# Substitutions in a nanobody directed at an oomycete CENP-V/GFA domain

The target was a CENP-V/GFA domain-containing protein from Oomycota.

Target sequence: MDKTVVSHSGACHCKRVKFEFDAEGDLVAFDCNCSICAMKRNIHTIVPKTAFRLLEGEDVLTTYTFNTHIAKHKFCSVCGVATRFIARINPEAVGITIACIAPGTLNNVVVQTYDGRNLLSTVS

Starting nanobody sequence (numbered sequentially): QVQLQESGGGLEQAGDSLRLSCAASGLTISRYDMGWFRQAPGKEREFVAYISYSGRRTYYTNSVKGRFTISRDNAKNTVYLQMNSLKPEDTAVYYCARSLTYLFTPEENLYDYWGQGTQVTVSS

Folding the sequences together gives this model.
Amino acid sequence: MDKTVVSHSGACHCKRVKFEFDAEGDLVAFDCNCSICAMKRNIHTIVPKTAFRLLEGEDVLTTYTFNTHIAKHKFCSVCGVATRFIARINPEAVGITIACIAPGTLNNVVVQTYDGRNLLSTVS
Amino acid sequence: QVQLQESGGGLEQAGDSLRLSCAASGLTISRYDMGWFRQAPGKEREFVAYISYSGRRTYYTNSVKGRFTISRDNAKNTVYLQMNSLKPEDTAVYYCARSLTYLFTPEENLYDYWGQGTQVTVSS
């Protein structure tokens, strides 16, 4: 049997944006070297879209897109904190900023390097 | 008992086709991204193909593009690799594996369950 799934909660700094998502208490997070993730220092965990729920703050979220406009990075227009993104490589998943997750449900977070910069140059 | 089991390998002639299956028991794969890897004699194991949990996104190493097709039947908890136009350089042990993430990855250390492998041999 797979490990126990819990409901994690999270927010931007000013708390106007609030969300929750279902995942294990032991999270694998990714430190992606693509330019946007590097500039944002975007350490994130990835879950299916169906596991994520925005609770508050849709009205203050700004969505940033670029290049192909498939990747979508959402940030609070008031405090500037980026809370989640949709990755170009998998639009059916949501990347959640680890630093935005409330600590009460986290048991462990292991950060792995993810080579987003060279990903598509080796596959098709 | 938790396991992935590959089947369908064998001895083929160049130009032939072969279909590999990866069935899971005691382990849910229908909600996880999956990959196929292969290891040729004297070489490191290499990425072959990747499929998202929904089946909507697939990726292939360049040497198999257009010849191999990864697919899945989530009701049967099974992933497939259709290998057409086989070449001698496709000779390898083929492994299926379950991804730790929902982002495409060719990095084997980001897969947590592996099958035992099935041998494919292609003669000229």

All structures were computer models, and the effects on binding were predicted from them rather than measured.

## 1. Leu103 to Gly

Changing Leu103 to Gly in the nanobody's CDR3 was predicted to diminish binding. The leucine had rested against target Ile46, Ala87, Ile89 and Tyr114, whereas the glycine variant could not be placed reliably. Removing the side chain probably left this hydrophobic patch uncovered. The starting design remained the parent sequence, the basis for the next substitution.

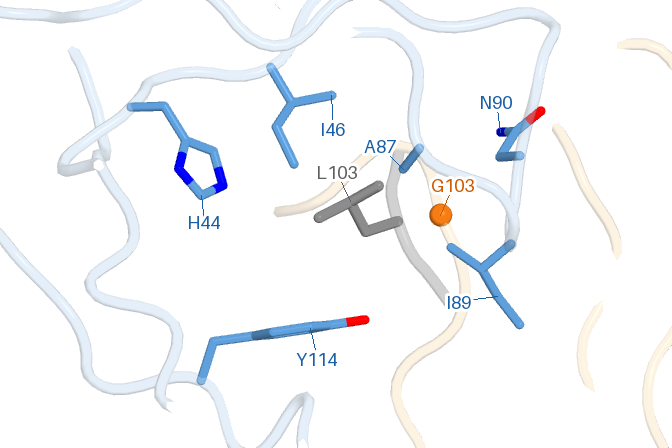
Leu103 to Gly, with the old residue gray, the new one orange and target residues, including Ile46, Ala87, Ile89 and Tyr114, blue. Each close-up shows one of several predicted models, with close polar atoms joined by dashes; the text goes by what most predictions agree on, which may be fewer bonds.

## 2. Asp33 to Trp

With Asp33 to Trp in CDR1, predicted affinity fell sharply. Aspartate had only grazed target Asn90, and no dependable binding geometry emerged for the variant. There may have been too little room for an indole ring, and the substitution was discarded.

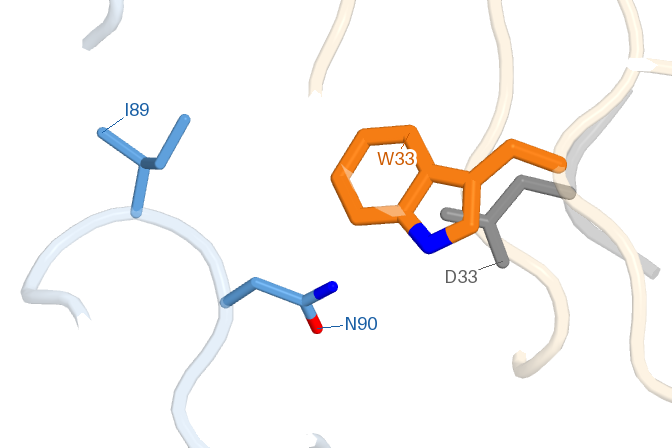
Asp33 to Trp beside target Ile89 and Asn90.

## 3. Tyr102 to Trp

The CDR3 substitution Tyr102 to Trp gave a far better predicted binder, which became the parent sequence. Like tyrosine, tryptophan lay against target Ile46, Val47 and Pro48 and made a backbone hydrogen bond to Asn90. Its larger ring plausibly covered this nonpolar strand more fully.

Changes in CDR2 may also have contributed. Nanobody Ser52 gained a hydrogen bond to target Glu92, and Tyr53 packed against that glutamate and bonded to its backbone, although Arg57 lost contact with target Asn90.

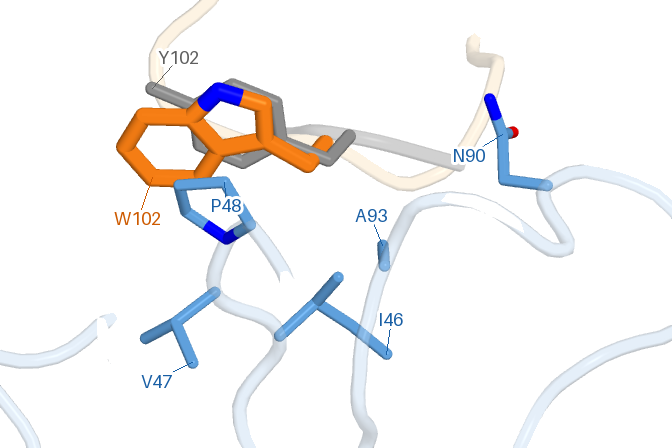
Tyr102 to Trp with target Ile46, Val47, Pro48 and Asn90.

## 4. Tyr50 to Trp

Tyr50 to Trp, in CDR2, scored about level with the parent sequence and was not retained. Tryptophan packed against target Asn90, which tyrosine had scarcely reached. Meanwhile, target Gln112 exchanged packing with nanobody Leu110 for a hydrogen bond with Asn109. Extra ring surface against a polar loop residue apparently offered little.

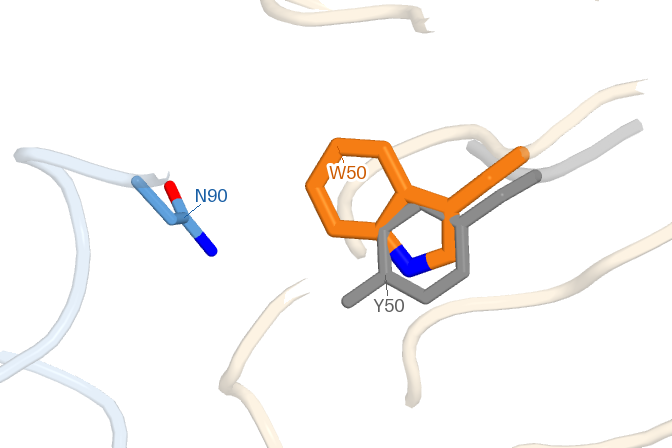
Tyr50 to Trp next to target Asn90.

## 5. Leu103 to Tyr

Predicted affinity was essentially unchanged by Leu103 to Tyr, so leucine stayed. In the parent sequence it contacted target Phe30, Ile46 and Tyr114. Tyrosine preserved these contacts, reached Ile89 and His44, and hydrogen-bonded to the histidine. The patch thus seemed to accept a larger side chain, though the cost of burying a hydroxyl may have offset the new interactions.

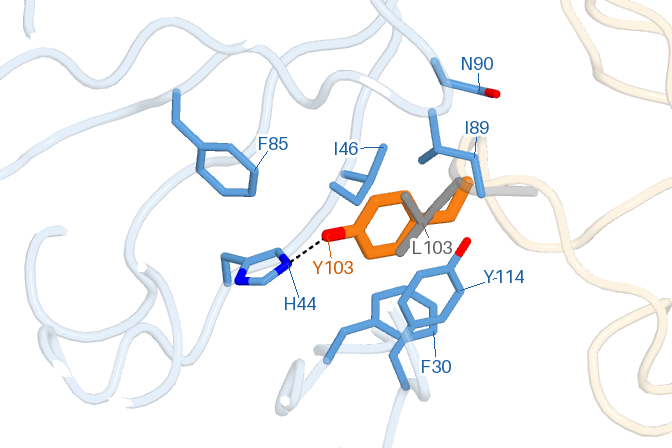
Leu103 to Tyr among target Phe30, His44, Ile46, Ile89 and Tyr114.

## 6. Leu103 to Ser

Leu103 to Ser scored far below the parent sequence and was dropped. Leucine's packing against target Phe30, Ile46 and Tyr114 gave way to a complex too uncertain to interpret. Together with the glycine and tyrosine results, this suggested that the position needed substantial nonpolar surface, either aliphatic or aromatic.

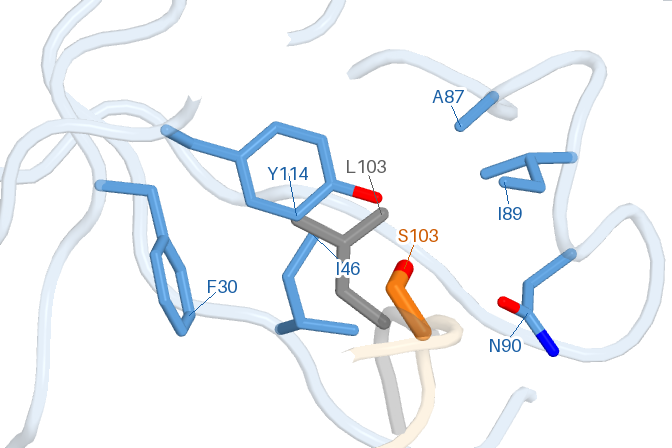
Leu103 to Ser, with the variant superimposed on the earlier pose, near target Phe30, Ile46 and Tyr114.

## 7. Tyr53 to His and Tyr59 to Asp

Combining Tyr53 to His with Tyr59 to Asp in CDR2 produced a far poorer predicted binder. Tyr53 had packed against target Pro48 and Glu92 and bonded to the Glu92 backbone, but histidine only brushed them. Tyr59 had bonded to the backbone of target Ile89 and contacted Ile89, Leu120, Val123 and Ser124, whereas aspartate found no lasting partner. Nanobody Ser52, Arg57 and Lys65 also lost interactions with target Glu92, Pro91 and Ser124, respectively.

A short, charged side chain was probably ill suited to the largely nonpolar surroundings of position 59, but this step could not separate the two substitutions. Neither was kept.

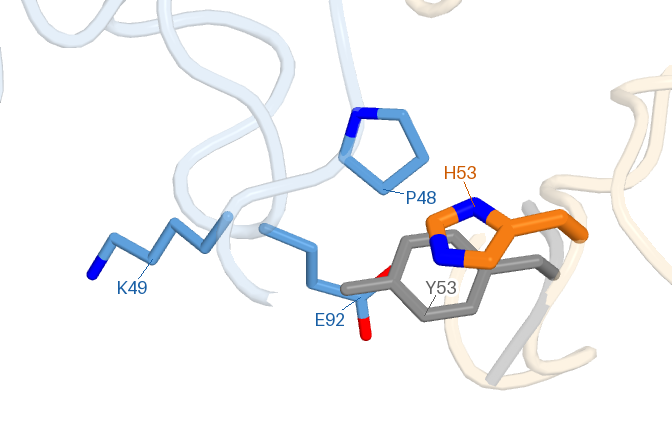
Tyr53 to His with target Pro48, Lys49 and Glu92.

## 8. Leu110 to Met

Leu110 to Met in CDR3 was predicted to leave binding much as it was. Methionine retained leucine's contacts with target Phe30 and Gln112 and extended to Val28, while nanobody Tyr50 gained a hydrogen bond to target Asn90. The two hydrophobic side chains appeared interchangeable on these strands, and the parent sequence stood.

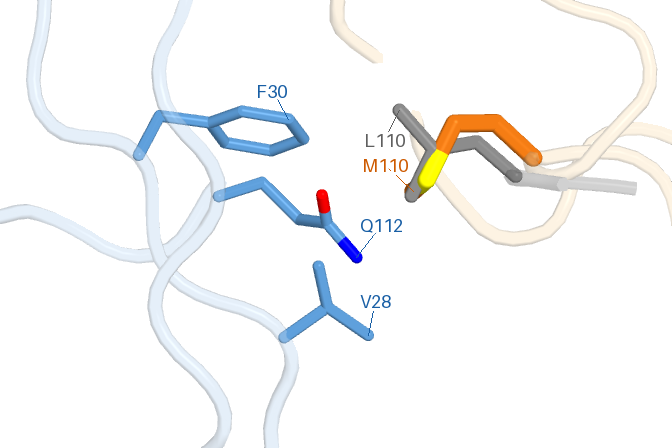
Leu110 to Met beside target Val28, Phe30 and Gln112.

## 9. Tyr53 to Phe and Phe104 to Ile

When Tyr53 to Phe accompanied Phe104 to Ile, predicted affinity fell steeply. Lacking the hydroxyl, Phe53 still touched target Glu92 but lost the bond to its backbone, as well as the contact with Pro48. In CDR3, Phe104 had packed against target Ile89, Leu119 and Val123 and made backbone hydrogen bonds to Asn90 and Tyr114. Isoleucine kept only the Val123 and Tyr114 interactions.

The smaller, branched side chain may have failed to span this hydrophobic surface, although either substitution could have been responsible. Relief of a like-charge approach between nanobody Arg98 and target Lys3 did not compensate, and the pair was rejected.

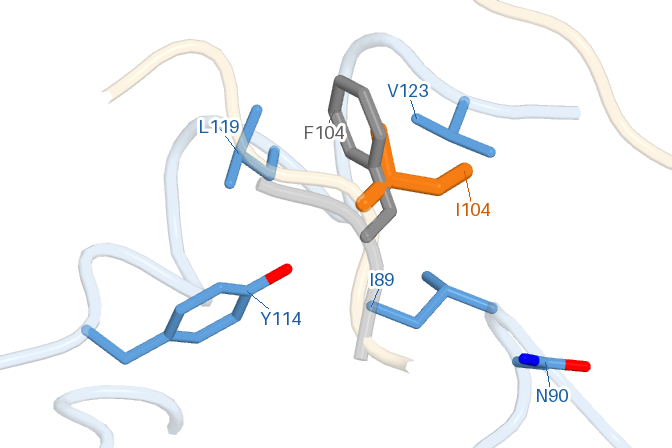
Phe104 to Ile with target Ile89, Asn90, Tyr114, Leu119 and Val123.

## 10. Asp33 to Ser

The Asp33 to Ser variant scored on a par with the parent sequence and was set aside. Serine lost the marginal contact with target Asn90, while nanobody Thr28 and Tyr50 gained hydrogen bonds to target Asp2 and Asn90, respectively. The charge therefore seemed dispensable, pointing to bulk as the likelier problem with tryptophan in step 2.

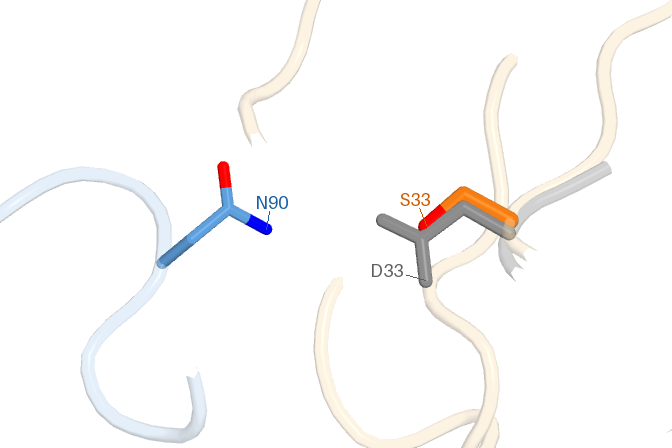
Asp33 to Ser near target Asn90.

## 11. Ser54 to Asn

Ser54 to Asn in CDR2 yielded a poorer predicted binder. Serine had hydrogen-bonded to target Glu92, whereas asparagine merely lay against it. Although an amide can also donate hydrogen bonds, the short hydroxyl side chain probably met the carboxylate at a better distance and angle. Serine was retained.

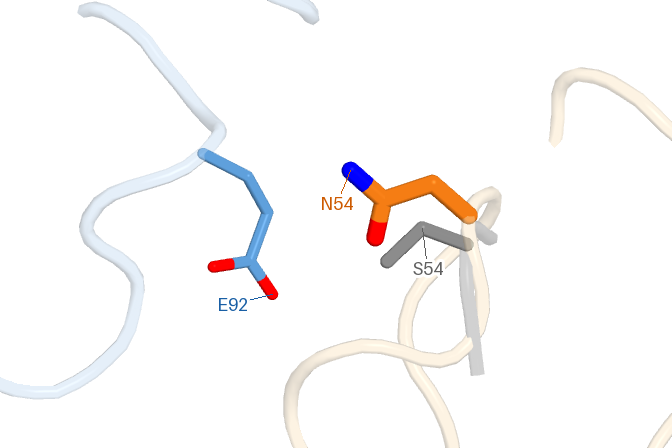
Ser54 to Asn next to target Glu92.

## 12. Trp102 to His

Trp102 to His was predicted to diminish binding greatly and was not adopted. Tryptophan had covered target Ile46, Val47 and Pro48. With histidine, the nanobody sat differently, and the residue contacted target Val28 and Phe30 and formed a main-chain hydrogen bond with the Ile46 backbone. As both tyrosine and histidine scored below tryptophan, a large hydrophobic ring appeared to suit this site best.

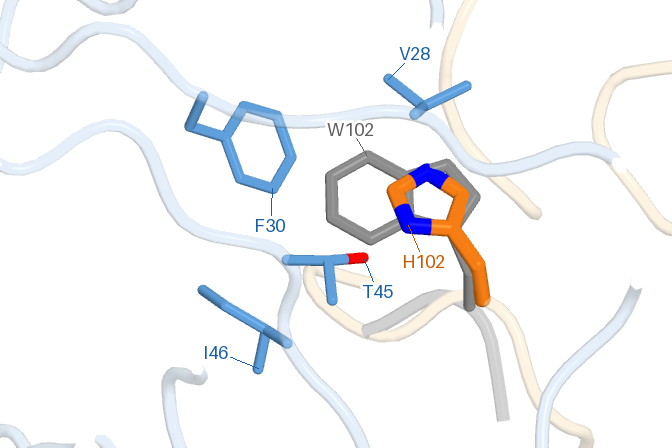
Trp102 to His, with the old binder superimposed on the new pose, near target Val28, Phe30, Thr45 and Ile46.

## 13. Leu100 to Arg

Predicted affinity rose with Leu100 to Arg in CDR3, and this variant became the parent sequence. Leucine had only skimmed target Lys3 and Val28. Arginine packed against Val28 but brought its positive charge near Lys3. Elsewhere, nanobody Arg98 ceased to crowd that lysine, and Ser52 lost its hydrogen bond to target Glu92. These mixed changes did not clearly explain the gain.

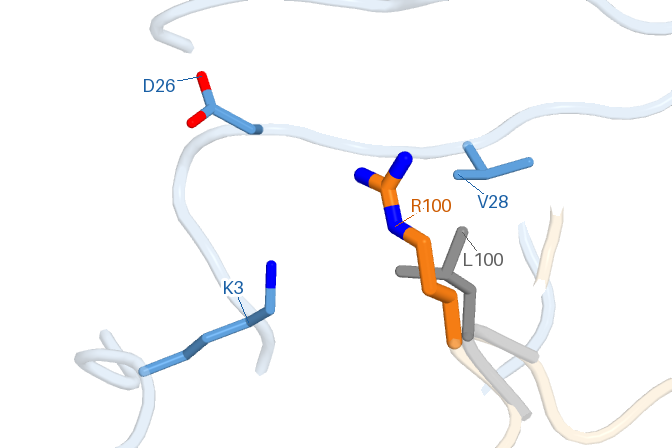
Leu100 to Arg with target Lys3, Asp26 and Val28.

## 14. Ser52 to Asn and Arg57 to Ile

Together, Ser52 to Asn and Arg57 to Ile in CDR2 were predicted to boost binding, and both entered the parent sequence. Asn52 hydrogen-bonded to target Glu92, which serine had by then hardly touched. Ile57 lay along target Asn90, Pro91 and Glu92, where arginine had contacted only Pro91. Nanobody Tyr59 also gained packing against target Ser124 and Phe104 a backbone bond to target Asn90, while Arg100 lost its contact with target Val28.

A closer fit around the target's Asn90 to Glu92 loop was a plausible cause, but neither substitution was tested alone.

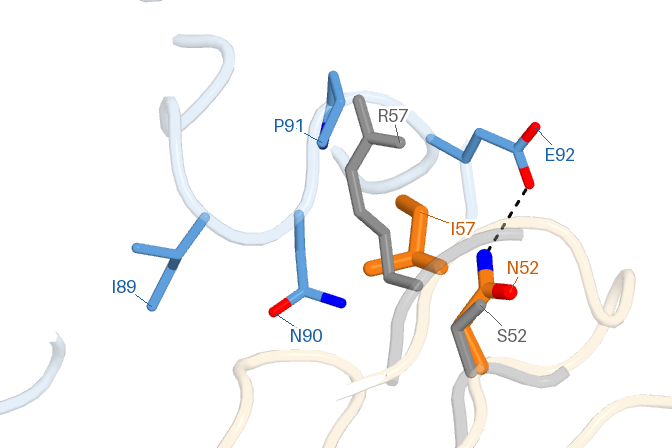
Ser52 to Asn and Arg57 to Ile beside target Ile89, Asn90, Pro91 and Glu92.

## 15. Leu103 to Gly

In this background, Leu103 to Gly scored far below the parent sequence. Leucine had contacted target Phe30, Ile46, Ile89 and Tyr114, while glycine only grazed Asn90. Nanobody Leu27 and Ile57 lost packing against target Asp2 and Glu92, respectively, and Trp102 lost its backbone bond to target Asn90. A new bond from nanobody Thr28 to target Asp2 did not make up the difference. Leucine, which was kept, seemed both to fill the patch and to steady other contacts.

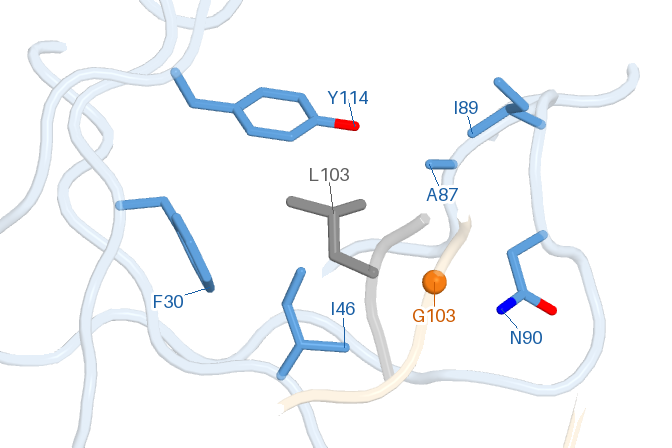
Leu103 to Gly among target Phe30, Ile46, Ile89, Asn90 and Tyr114.

## 16. Tyr53 to Pro

Tyr53 to Pro gave a comparable predicted binder and was not carried forward. Proline made no persistent contact, giving up tyrosine's packing against target Pro48 and Glu92 and its bond to the Glu92 backbone. Nanobody Arg100 regained target Val28, Phe104 replaced Leu103 against target Ile89, and Tyr59 lost target Ser124.

This tolerance suggested that the losses in steps 7 and 9 owed more to positions 59 and 104, although the backgrounds and the replacements at position 53 differed.

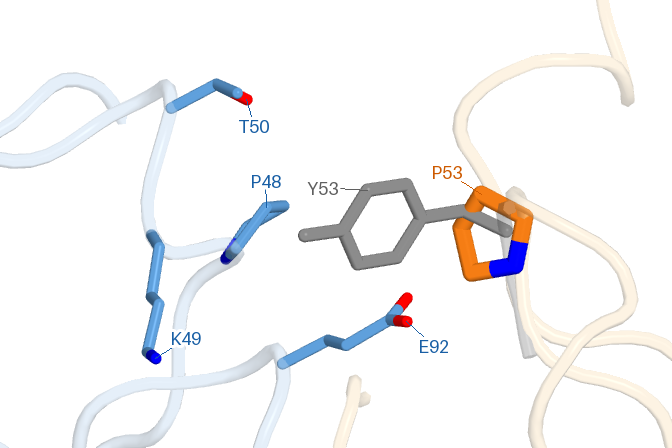
Tyr53 to Pro with target Pro48, Lys49, Thr50 and Glu92.

## The resulting design and the target's preferences

The best design arose in step 14. It carried Ser52 to Asn, Arg57 to Ile, Leu100 to Arg and Tyr102 to Trp, scored far above the starting nanobody, and had a confidently modelled interface.

Final sequence: QVQLQESGGGLEQAGDSLRLSCAASGLTISRYDMGWFRQAPGKEREFVAYINYSGRITYYTNSVKGRFTISRDNAKNTVYLQMNSLKPEDTAVYYCARSRTWLFTPEENLYDYWGQGTQVTVSS

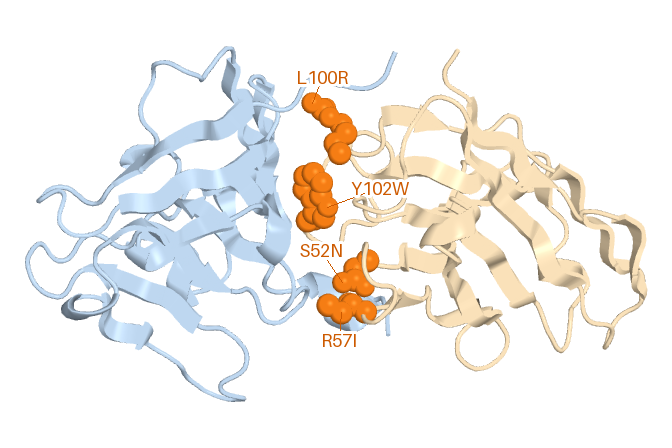
The final complex, with the target pale blue, the nanobody pale orange and the side chains that differ from the start shown as orange spheres.

The predictions favored a hydrophobic CDR3 core, with tryptophan at position 102 over target Ile46, Val47 and Pro48, and leucine or tyrosine at 103 against target Phe30, Ile46, Ile89 and Tyr114. Aromatic residues at nanobody positions 59 and 104, facing the target's C-terminal helix and tail, also appeared valuable, though only paired substitutions tested them. Arginine was preferred to leucine at 100 for unclear reasons.

In CDR2, the predictions favored well-placed hydrogen-bond donors around target Glu92, namely Ser54 and, in combination with Ile57, Asn52. Nanobody Arg56 supplied a salt bridge to the same glutamate but was never varied. Tryptophan at 50, proline at 53, serine at 33 and methionine at 110 were tolerated without benefit, so added contacts alone did not ensure higher predicted affinity. The models argued against glycine or serine at 103, histidine at 102, asparagine at 54 and a side chain as bulky as tryptophan at 33.